A lone tryptophan, next to an arginine on a helix, marks this site on a SWIM-type domain-containing protein from Sphingomonadaceae. The site also takes in an acidic strand and loop with a proline, and a second helix that mixes charged and nonpolar side chains. The binder is a nanobody, numbered sequentially along its chain rather than by an antibody scheme. Every structure and binding outcome here is computed, and none has been measured.

Target sequence: MGAGHNEEKFKAAILLRSESKIWAEAKSEWELHLVYDDPSERACECGHQPIIQICVIRNKDNSNEAEVGNVCVHRFMKLASQRVLSVLKRVRWDLKKSLNPAALDLFARRGVISTEEKEDYLDYWRKRTNLTDEQKDQKNDINMRVIKYADEEAARLIANFAKHGLKPRL

Starting nanobody: QVQLQESGGGLVQPGGSLRLSCAASGTTFSRGLLGWYRQAPGKERELVASIFYSGATTYAESVEGRFTISRDNVKNTLYLQMNSLKPEDTAMYYCRDFYSGSWGQGTQVTVSS

In silico complex, binder last:
């Protein structure tokens, strides 16, 4: 399928859930809410093959949510989903690795970490060595809390989608 | 690259139980998603159960209530407890580390009277 075909289906689905009927305005109503991997490989409504990387976006104006493939949300809404997905995968392999600013912003907005913890982490996130013991402990704690949150939300969303289908994937 | 080895399959009568194990070698499992898949003759491979590092789980409807997935992060081992087995559970069972993409060689489960 061509990008234009998928783009029109995607935009129509988002507009349906938006306050504005004008794409430029409607697009700005939405923010990245969660990212996760779904092992079931279920097909998305936009016509792409089964999507594994799922983004939950939330409308700031009406609290509507949509589950969207990472490709579509990146291309058409320019949200930082790929940066968050990739760094979560890296940290899952090695807790000594750091989250990036996009992930820290997301999880601070979700209340998983405090604003102070985000600011502290931003002071050391680029360092590969020379962290203090306190920074190493804080990084490990934050990374584990983020993983726990992402796991629990993903499992809940996968189970809810399978049983109810109330939020079709785009 | 992680290498996976399943064990615990076999022949069992309907209503019986089996416990599958999957051990990782070469490296540990990821701190991500692990799962059990199965493939019956002539059918596509399907996800049976998955478990996140935190312990959160998902199950296929066909096995919910009968199968229990678990992981031991210290022993680096994934398990599938299968109870109340039915002939339709007959399949080759595979474990998978979702983030490495690795598969095991599989272990056969045959449920037959």
């Amino acid at each position: 399928m061509g990008a234009g075909h998928n783009e029109e289906k995607f935009k129509a689905a988002i507009l349906l859930r938006s306050e504005s009927k004008i794409w430029a305005e409607a697009k700005s109503e939405w923010e990245l809410h969660l990212v996760y991997d779904d092992p079931s490989e279920r097909a998305c409504e936009c016509g792409h093959q089964p999507i594994i990387q799922i983004c939950v976006i939330r409308n700031k104006d009406n609290s509507n949510e949509a589950e969207v493939g990472n490709v579509c949300v990146h291309r058409f809404m320019k949200l930082a989903s790929q940066r968050v997905l990739s760094v979560l995968k890296r940290v899952r392999w090695d807790l000594k690795k750091s989250l990036n600013p996009a992930a820290l912003d997301l999880f601070a907005r979700r209340g998983v970490i405090s604003t102070e913890e985000k600011e502290d982490y931003l002071d050391y996130w680029r360092k590969r060595t020379n962290l203090t013991d306190e920074q190493k402990d804080q990084k490990n704690d934050i990374n584990m809390r983020v993983i726990k949150y992402a796991d629990e939300e993903a499992a809940r969303l996968i189970a809810n989608f399978a049983k109810h289908g109330l939020k079709p994937r785009l | 690259q992680v290498q996976l080895q399943e064990s615990g399959g076999g022949l069992v009568q309907p209503g019986g139980s089996l416990r599958l194990s999957c051990a990782a070698s070469g490296t540990t499992f990821s701190r991500g998603l692990l799962g059990w898949y199965r493939q019956a003759p002539g059918k596509e491979r399907e996800l049976v159960a998955s478990i996140f590092y935190s312990g959160a789980t998902t199950y296929a409807e066909s096995v919910e209530g009968r199968f229990t997935i678990s992981r031991d992060n210290v022993k680096n081992t994934l398990y599938l407890q299968m109870n109340s087995l039915k002939p339709e559970d007959t399949a080759m069972y595979y474990c998978r580390d979702f983030y490495s993409g690795s598969w095991g060689q599989g272990t056969q489960v045959t449920v037959s009277s």

At the start, the nanobody's CDR1 meets target Arg92 and Trp93, and CDR2 lies along the helix around target Asp151. CDR3 spans the target's Asp37 to Glu41 stretch and the tryptophan's helix.

## Design 1: Thr28Met, Leu33Tyr, Phe52His

In CDR1, Thr28 grazes target Trp93 and Leu33 rests on target Pro39. In CDR2, Phe52 packs against target Asp151, Ala154 and Ala155. With all three replaced, computed binding falls far below that of the starting nanobody, and no reliable pose emerges. Crowding at the proline or a more polar ring against the alanines could be responsible.

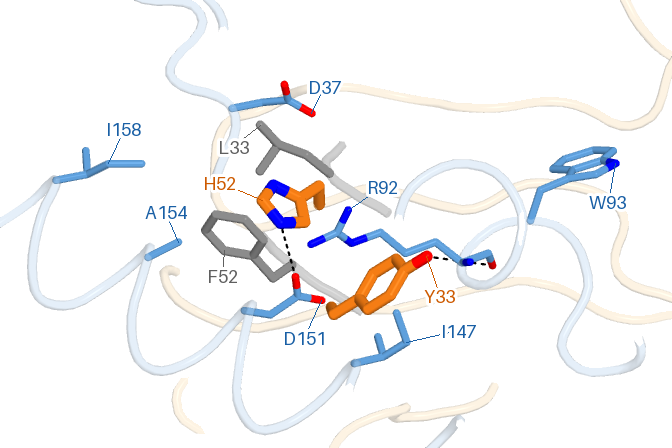
Phe52His and Leu33Tyr near target Asp37, Asp151 and Ala154, with old side chains gray, new ones orange and target residues blue. These views use one predicted model apiece and draw its polar contacts as dashes; some don't hold up in repeat predictions, and the text doesn't count them.

## Design 2: Phe29Leu, Phe52Tyr, Tyr53Trp

Phe29 in CDR1 only brushes target Trp93. Phe52 sits on the target's Asp151 helix, where neighboring Tyr53 touches Met144. This design is a better predicted binder and becomes the running best.

Tyr52 keeps its packing on target Asp151 and Ala154 and adds a hydrogen bond to the Asp37 backbone. Trp53 packs on target Arg92, Leu95 and Ile147 and bonds to the Arg92 backbone, while Leu29 makes no lasting contact. Both new rings link separate parts of the site, a plausible source of the gain, though neither is tested alone.

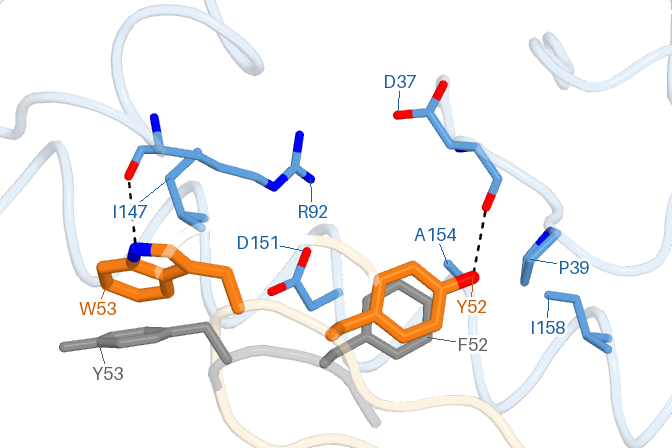
Phe52Tyr and Tyr53Trp among target Asp37, Arg92, Ile147 and Asp151.

## Design 3: Ala56His, Thr58Val, Arg96Lys

In CDR2, Ala56 touches target Asp151 and Glu152, and Thr58 touches Ala155 and Ile158. Arg96 in CDR3 forms a salt bridge with target Glu41. Predicted affinity decreases from the running best.

Val58 and Lys96 preserve their contacts, but His56 touches only Glu152, and the nanobody's Trp53 loses its backbone bond to target Asp151. The larger histidine may nudge CDR2 out of place.

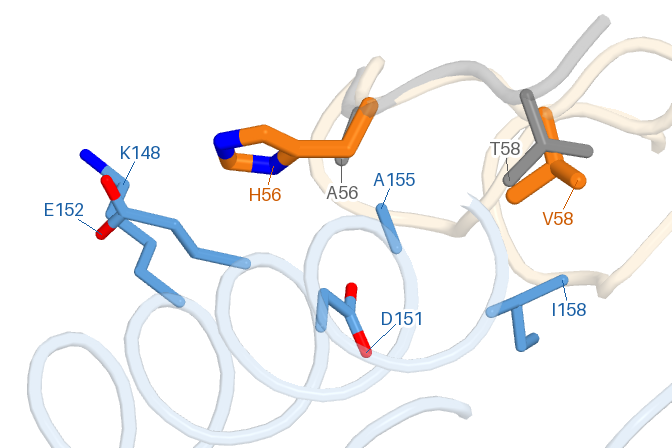
Ala56His and Thr58Val beside target Asp151, Glu152, Ala155 and Ile158.

## Design 4: Arg31Gly, Leu33Thr, Tyr99Ser

Arg31 in CDR1 packs on target Trp93 and bonds to its backbone, and Leu33 covers target Pro39. Tyr99 in CDR3 bonds to target Asp37 and lies against Lys89 and Arg92. The design scores below the running best. All three smaller residues scarcely reach the target, so lost packing and hydrogen bonds are the likely cost.

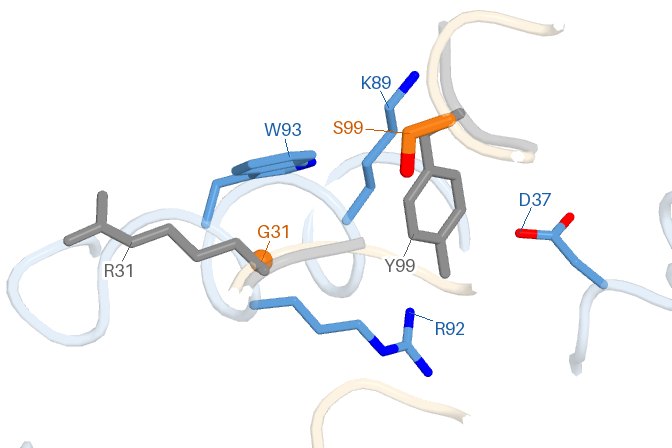
Tyr99Ser and Arg31Gly near target Asp37, Lys89, Arg92 and Trp93.

## Design 5: Tyr52Ser, Phe98Gln, Tyr99Glu

Tyr52 links target Asp37 to the Asp151 helix, and Tyr99 also bonds to Asp37. Phe98 in CDR3 covers target Asp37, Asp38, Pro39 and Ile52. By the model, this design is far less likely to bind, and its placement is uncertain. Removing three rings probably strips away much of the packing, and Glu99 may bring an unwelcome negative charge near Asp37.

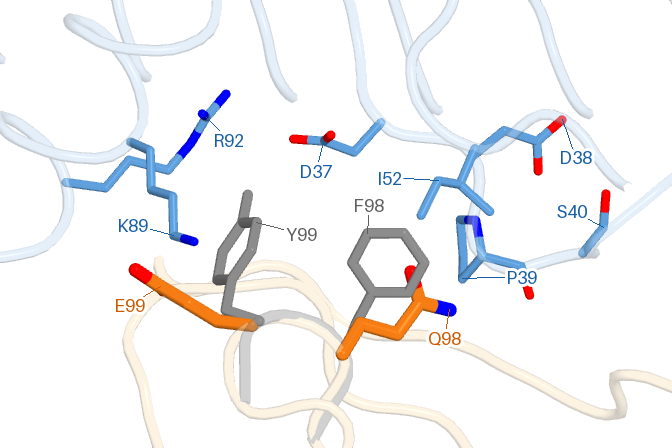
Phe98Gln and Tyr99Glu laid onto the earlier design's pose, near target Asp37, Pro39, Ile52 and Arg92.

## Design 6: Ala56Asp

Ala56 lies against two target acids, Asp151 and Glu152. With this single substitution, computed binding goes down sharply. Asp56 still touches Glu152, putting like charges close together, so repulsion is the natural inference in this background.

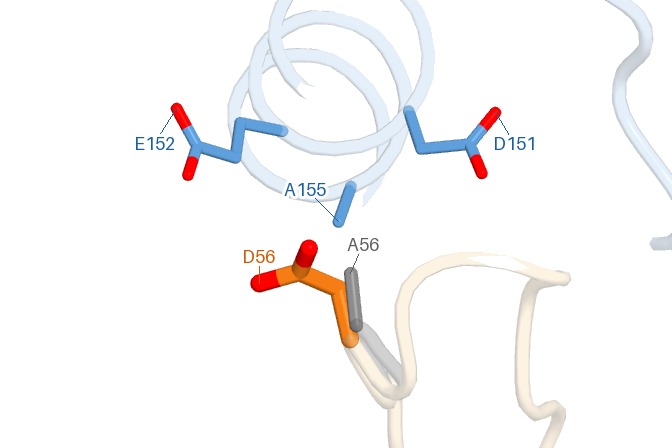
Ala56Asp beside target Asp151, Glu152 and Ala155.

## Design 7: Thr28Leu, Arg31Ser, Tyr99Asn

Thr28 skims target Trp93, Arg31 both packs and bonds there, and Tyr99 contacts target Asp37, Lys89 and Arg92. The result is a poorer predicted binder than the running best.

Ser31 keeps the packing without the hydrogen bond, Leu28 has no steady partner, and Asn99 hardly meets the target. The nanobody's Phe98 also loses most of its contacts. As in design 4, short side chains at 31 and 99 seem unable to span the gap.

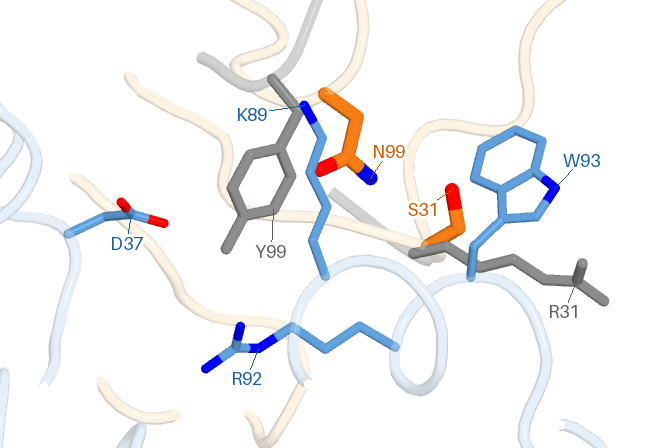
Tyr99Asn and Arg31Ser near target Asp37, Lys89, Arg92 and Trp93.

## Design 8: Ser54Gly

Ser54 in CDR2 packs on target Lys148 and Asp151, bonding to the aspartate through both backbone and side chain. Predicted affinity decreases. Gly54 retains only the backbone bond, which suggests that the serine's side chain contributes, although a more flexible loop could also play a part.

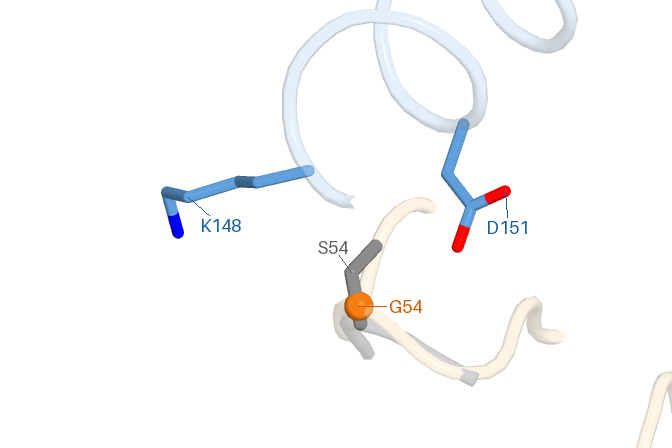
Ser54Gly beside target Lys148 and Asp151.

## Design 9: Leu33Ile, Tyr52Lys, Phe98Met

Leu33 and Phe98 share target Pro39, while Tyr52 reaches from target Asp37 to Ala154. This design scores far below the running best, and the model cannot settle on a pose. Lysine might seem suited to the nearby acids, but it lacks the tyrosine's flat packing surface. The other two substitutions could matter as well.

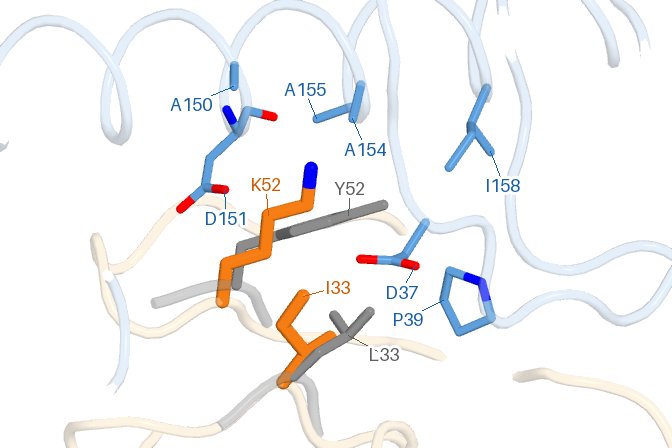
Tyr52Lys and Leu33Ile laid onto the earlier design's pose, near target Asp37, Pro39, Asp151 and Ala154.

## Design 10: Leu33Gly, Tyr52Phe, Ser54Asn

Leu33 packs on target Pro39, Tyr52 bonds to the target's Asp37 backbone, and Ser54 bonds to target Asp151. Computed binding drops steeply, with no dependable pose. Phenylalanine at 52 is compatible with the starting interface, so the missing hydroxyl is probably not the whole explanation. The space left at 33 and the bulkier Asn54 are also suspects.

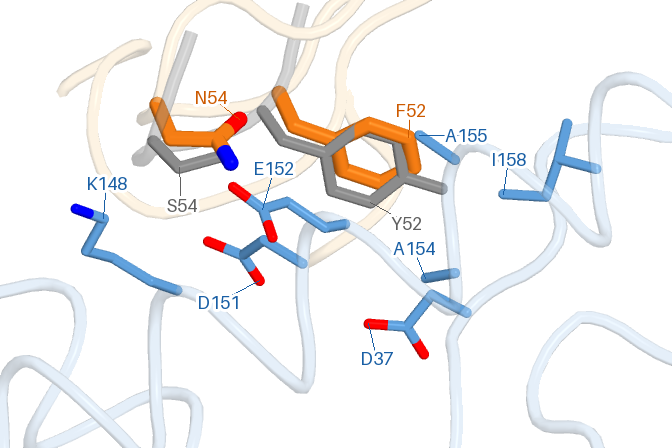
Tyr52Phe and Ser54Asn near target Asp37, Lys148, Asp151 and Ala154.

## Design 11: Arg31Lys, Ser54Arg, Ala56Tyr

Arg31 holds target Trp93, while Ser54 and Ala56 sit close against the helix at target Asp151. The model finds this design much less likely to bind and gives it no trustworthy placement. Two large side chains may not fit where CDR2 meets the helix, even though arginine complements the acids in charge.

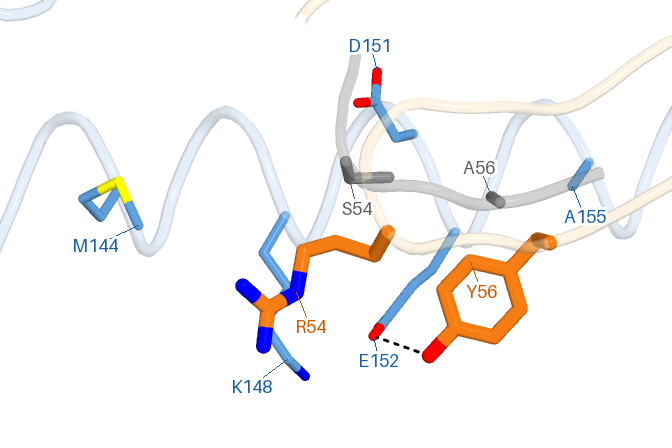
Ala56Tyr and Ser54Arg near target Lys148, Asp151 and Glu152.

## Design 12: Phe98Val

Phe98 spreads over target Asp37, Asp38, Pro39 and Ile52. Predicted affinity increases, and this design takes over as the running best.

Val98 touches only Ile52, and the nanobody's Tyr99 loses its bond to target Asp37. Meanwhile its Leu33 gains contact with Asp37 and its Ser50 with Pro39. A compact side chain may let the target loop settle differently, but the contacts alone do not explain the gain.

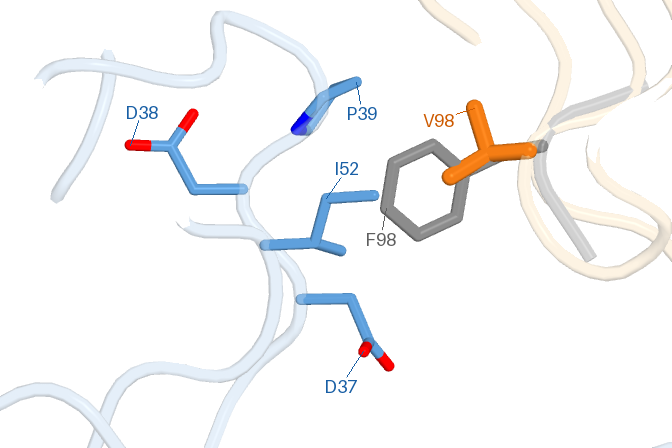
Phe98Val beside target Asp37, Asp38, Pro39 and Ile52.

## Design 13: Thr58Val

Thr58 rests on target Ala155 and Ile158. Computed binding is essentially unchanged, so the running best keeps threonine. The similarly shaped valine makes the same contacts, implying that the hydroxyl matters little on this nonpolar patch.

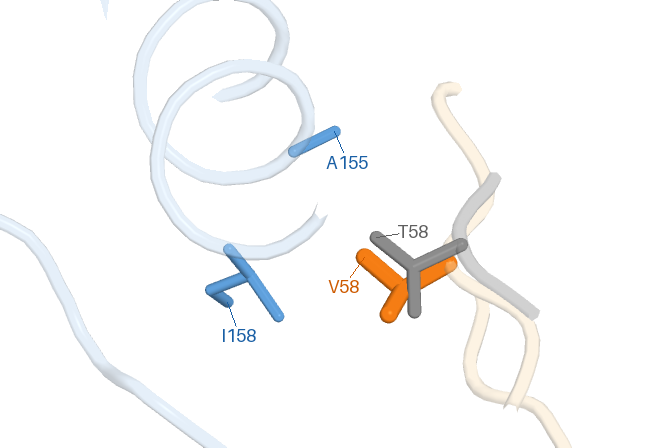
Thr58Val against target Ala155 and Ile158.

## Design 14: Thr28Asn, Thr58Phe, Arg96Lys

Thr28 lies at the edge of target Trp93, Thr58 covers target Ala155 and Ile158, and Arg96 pairs with target Glu41. This combination is a poorer predicted binder.

Asn28 remains marginal and Lys96 keeps the salt bridge, while Phe58 trades Ala155 for target Ala159. The ring may be too large, but Lys96 also appears in design 3 and could contribute to both declines.

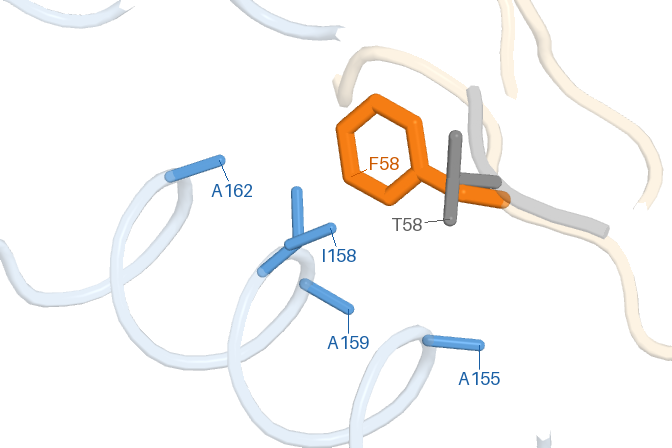
Thr58Phe near target Ala155, Ile158, Ala159 and Ala162.

## Design 15: Ser50Val

Ser50 in CDR2 touches target Pro39. The substitution scores below the running best. Val50 still packs there, but the nanobody's Leu33 loses the proline as Val98 gains it, and framework Arg45 picks up a salt bridge to target Glu41. These new contacts evidently do not compensate, perhaps because the branched side chain disturbs the fit around the proline.

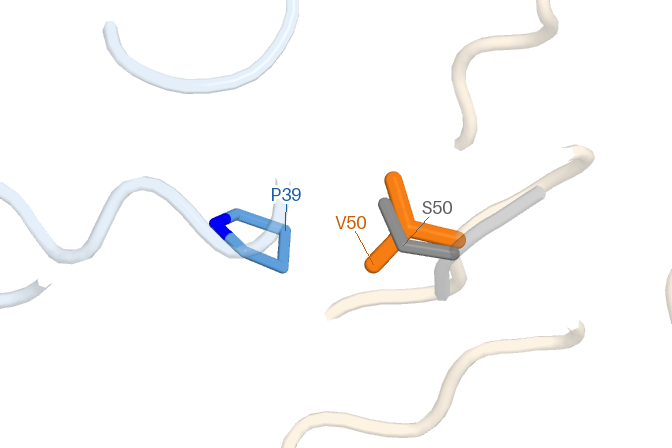
Ser50Val against target Pro39.

## Design 16: Thr58Asn, Arg96Pro, Tyr99Trp

Thr58 packs on target Ala155 and Ile158, Arg96 pairs with target Glu41, and Tyr99 lies against target Asp37, Lys89 and Arg92. Computed binding goes down a long way.

The pose shifts, Pro96 has no stable contact, and Trp99 retains only Lys89. Asn58 gains a bond to the Ala155 backbone, but the lost salt bridge and a proline's constraint on CDR3 plausibly outweigh it.

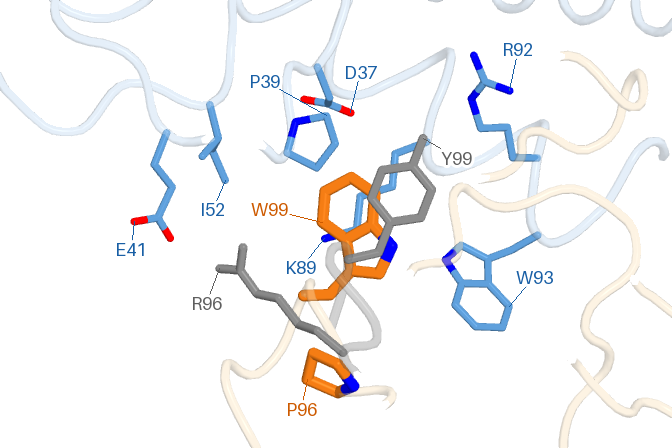
Tyr99Trp and Arg96Pro near target Asp37, Glu41, Lys89 and Arg92.

## Design 17: Thr28Lys, Ala56Asp, Thr58Val

Thr28 just reaches target Trp93, Ala56 touches target Asp151 and Glu152, and Thr58 sits on target Ala155 and Ile158. The design is more likely to bind, by the model, and becomes the running best.

Lys28 now packs on Trp93, where a long, positive side chain suits an aromatic ring, and Val58 keeps the threonine's contacts. Asp56 again sits near the like-charged Glu152. The nanobody's Ser54 loses its side-chain bond to target Asp151, and its Leu33 leaves target Pro39.

Since Thr58Val alone is neutral and Ala56Asp alone is strongly unfavorable in design 6, Lys28 is a tempting explanation. However, it is never tested alone, and design 6 lacks Val98. The contacts do not show why the aspartate is tolerated here.

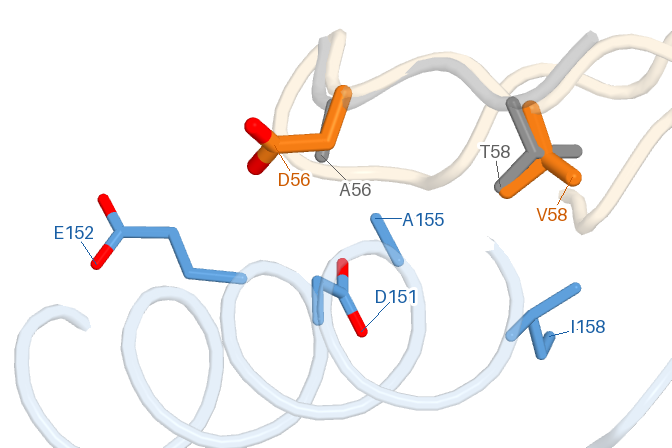
Ala56Asp and Thr58Val beside target Asp151, Glu152, Ala155 and Ile158.

## What the predictions favor

Design 17 is the best overall, a far better predicted binder than the start, with a confidently modelled interface. It carries Thr28Lys, Phe29Leu, Phe52Tyr, Tyr53Trp, Ala56Asp, Thr58Val and Phe98Val.

Final nanobody: QVQLQESGGGLVQPGGSLRLSCAASGTKLSRGLLGWYRQAPGKERELVASIYWSGDTVYAESVEGRFTISRDNVKNTLYLQMNSLKPEDTAMYYCRDVYSGSWGQGTQVTVSS

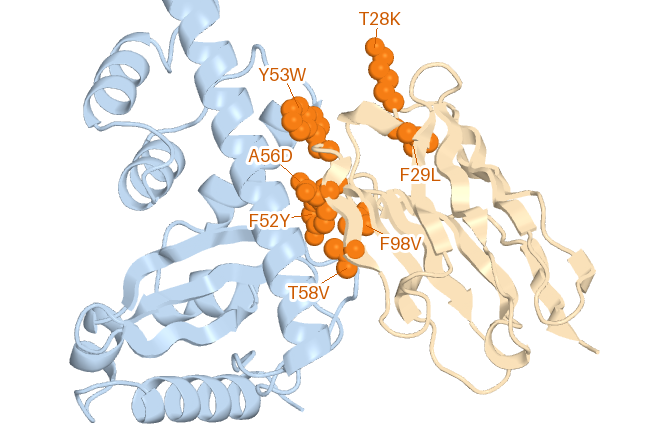
The whole final complex, with the target pale blue, the binder pale orange and side chains that differ from the start as orange spheres.

The predictions favor aromatic side chains that both pack and hydrogen bond. The nanobody's Tyr52 joins target Asp37 to the Asp151 helix, Trp53 reaches from target Arg92 to Ile147, and Tyr99 lies along target Lys89 and Arg92. Long, basic residues at 28 and 31 suit target Trp93, and Arg96 supplies a partner for target Glu41.

Elsewhere they favor modest size: serine at 50 and 54, threonine or valine at 58, and valine at 98. Leucine at 33 is worth keeping, though its replacements all come with other changes. On similar mixed evidence, the things to avoid are bulk at 54 and 56, short side chains at 31 and 99, loss of the ring at 52, and proline at 96. An acid at 56 remains a risk beside target Glu152, despite its presence in the final design.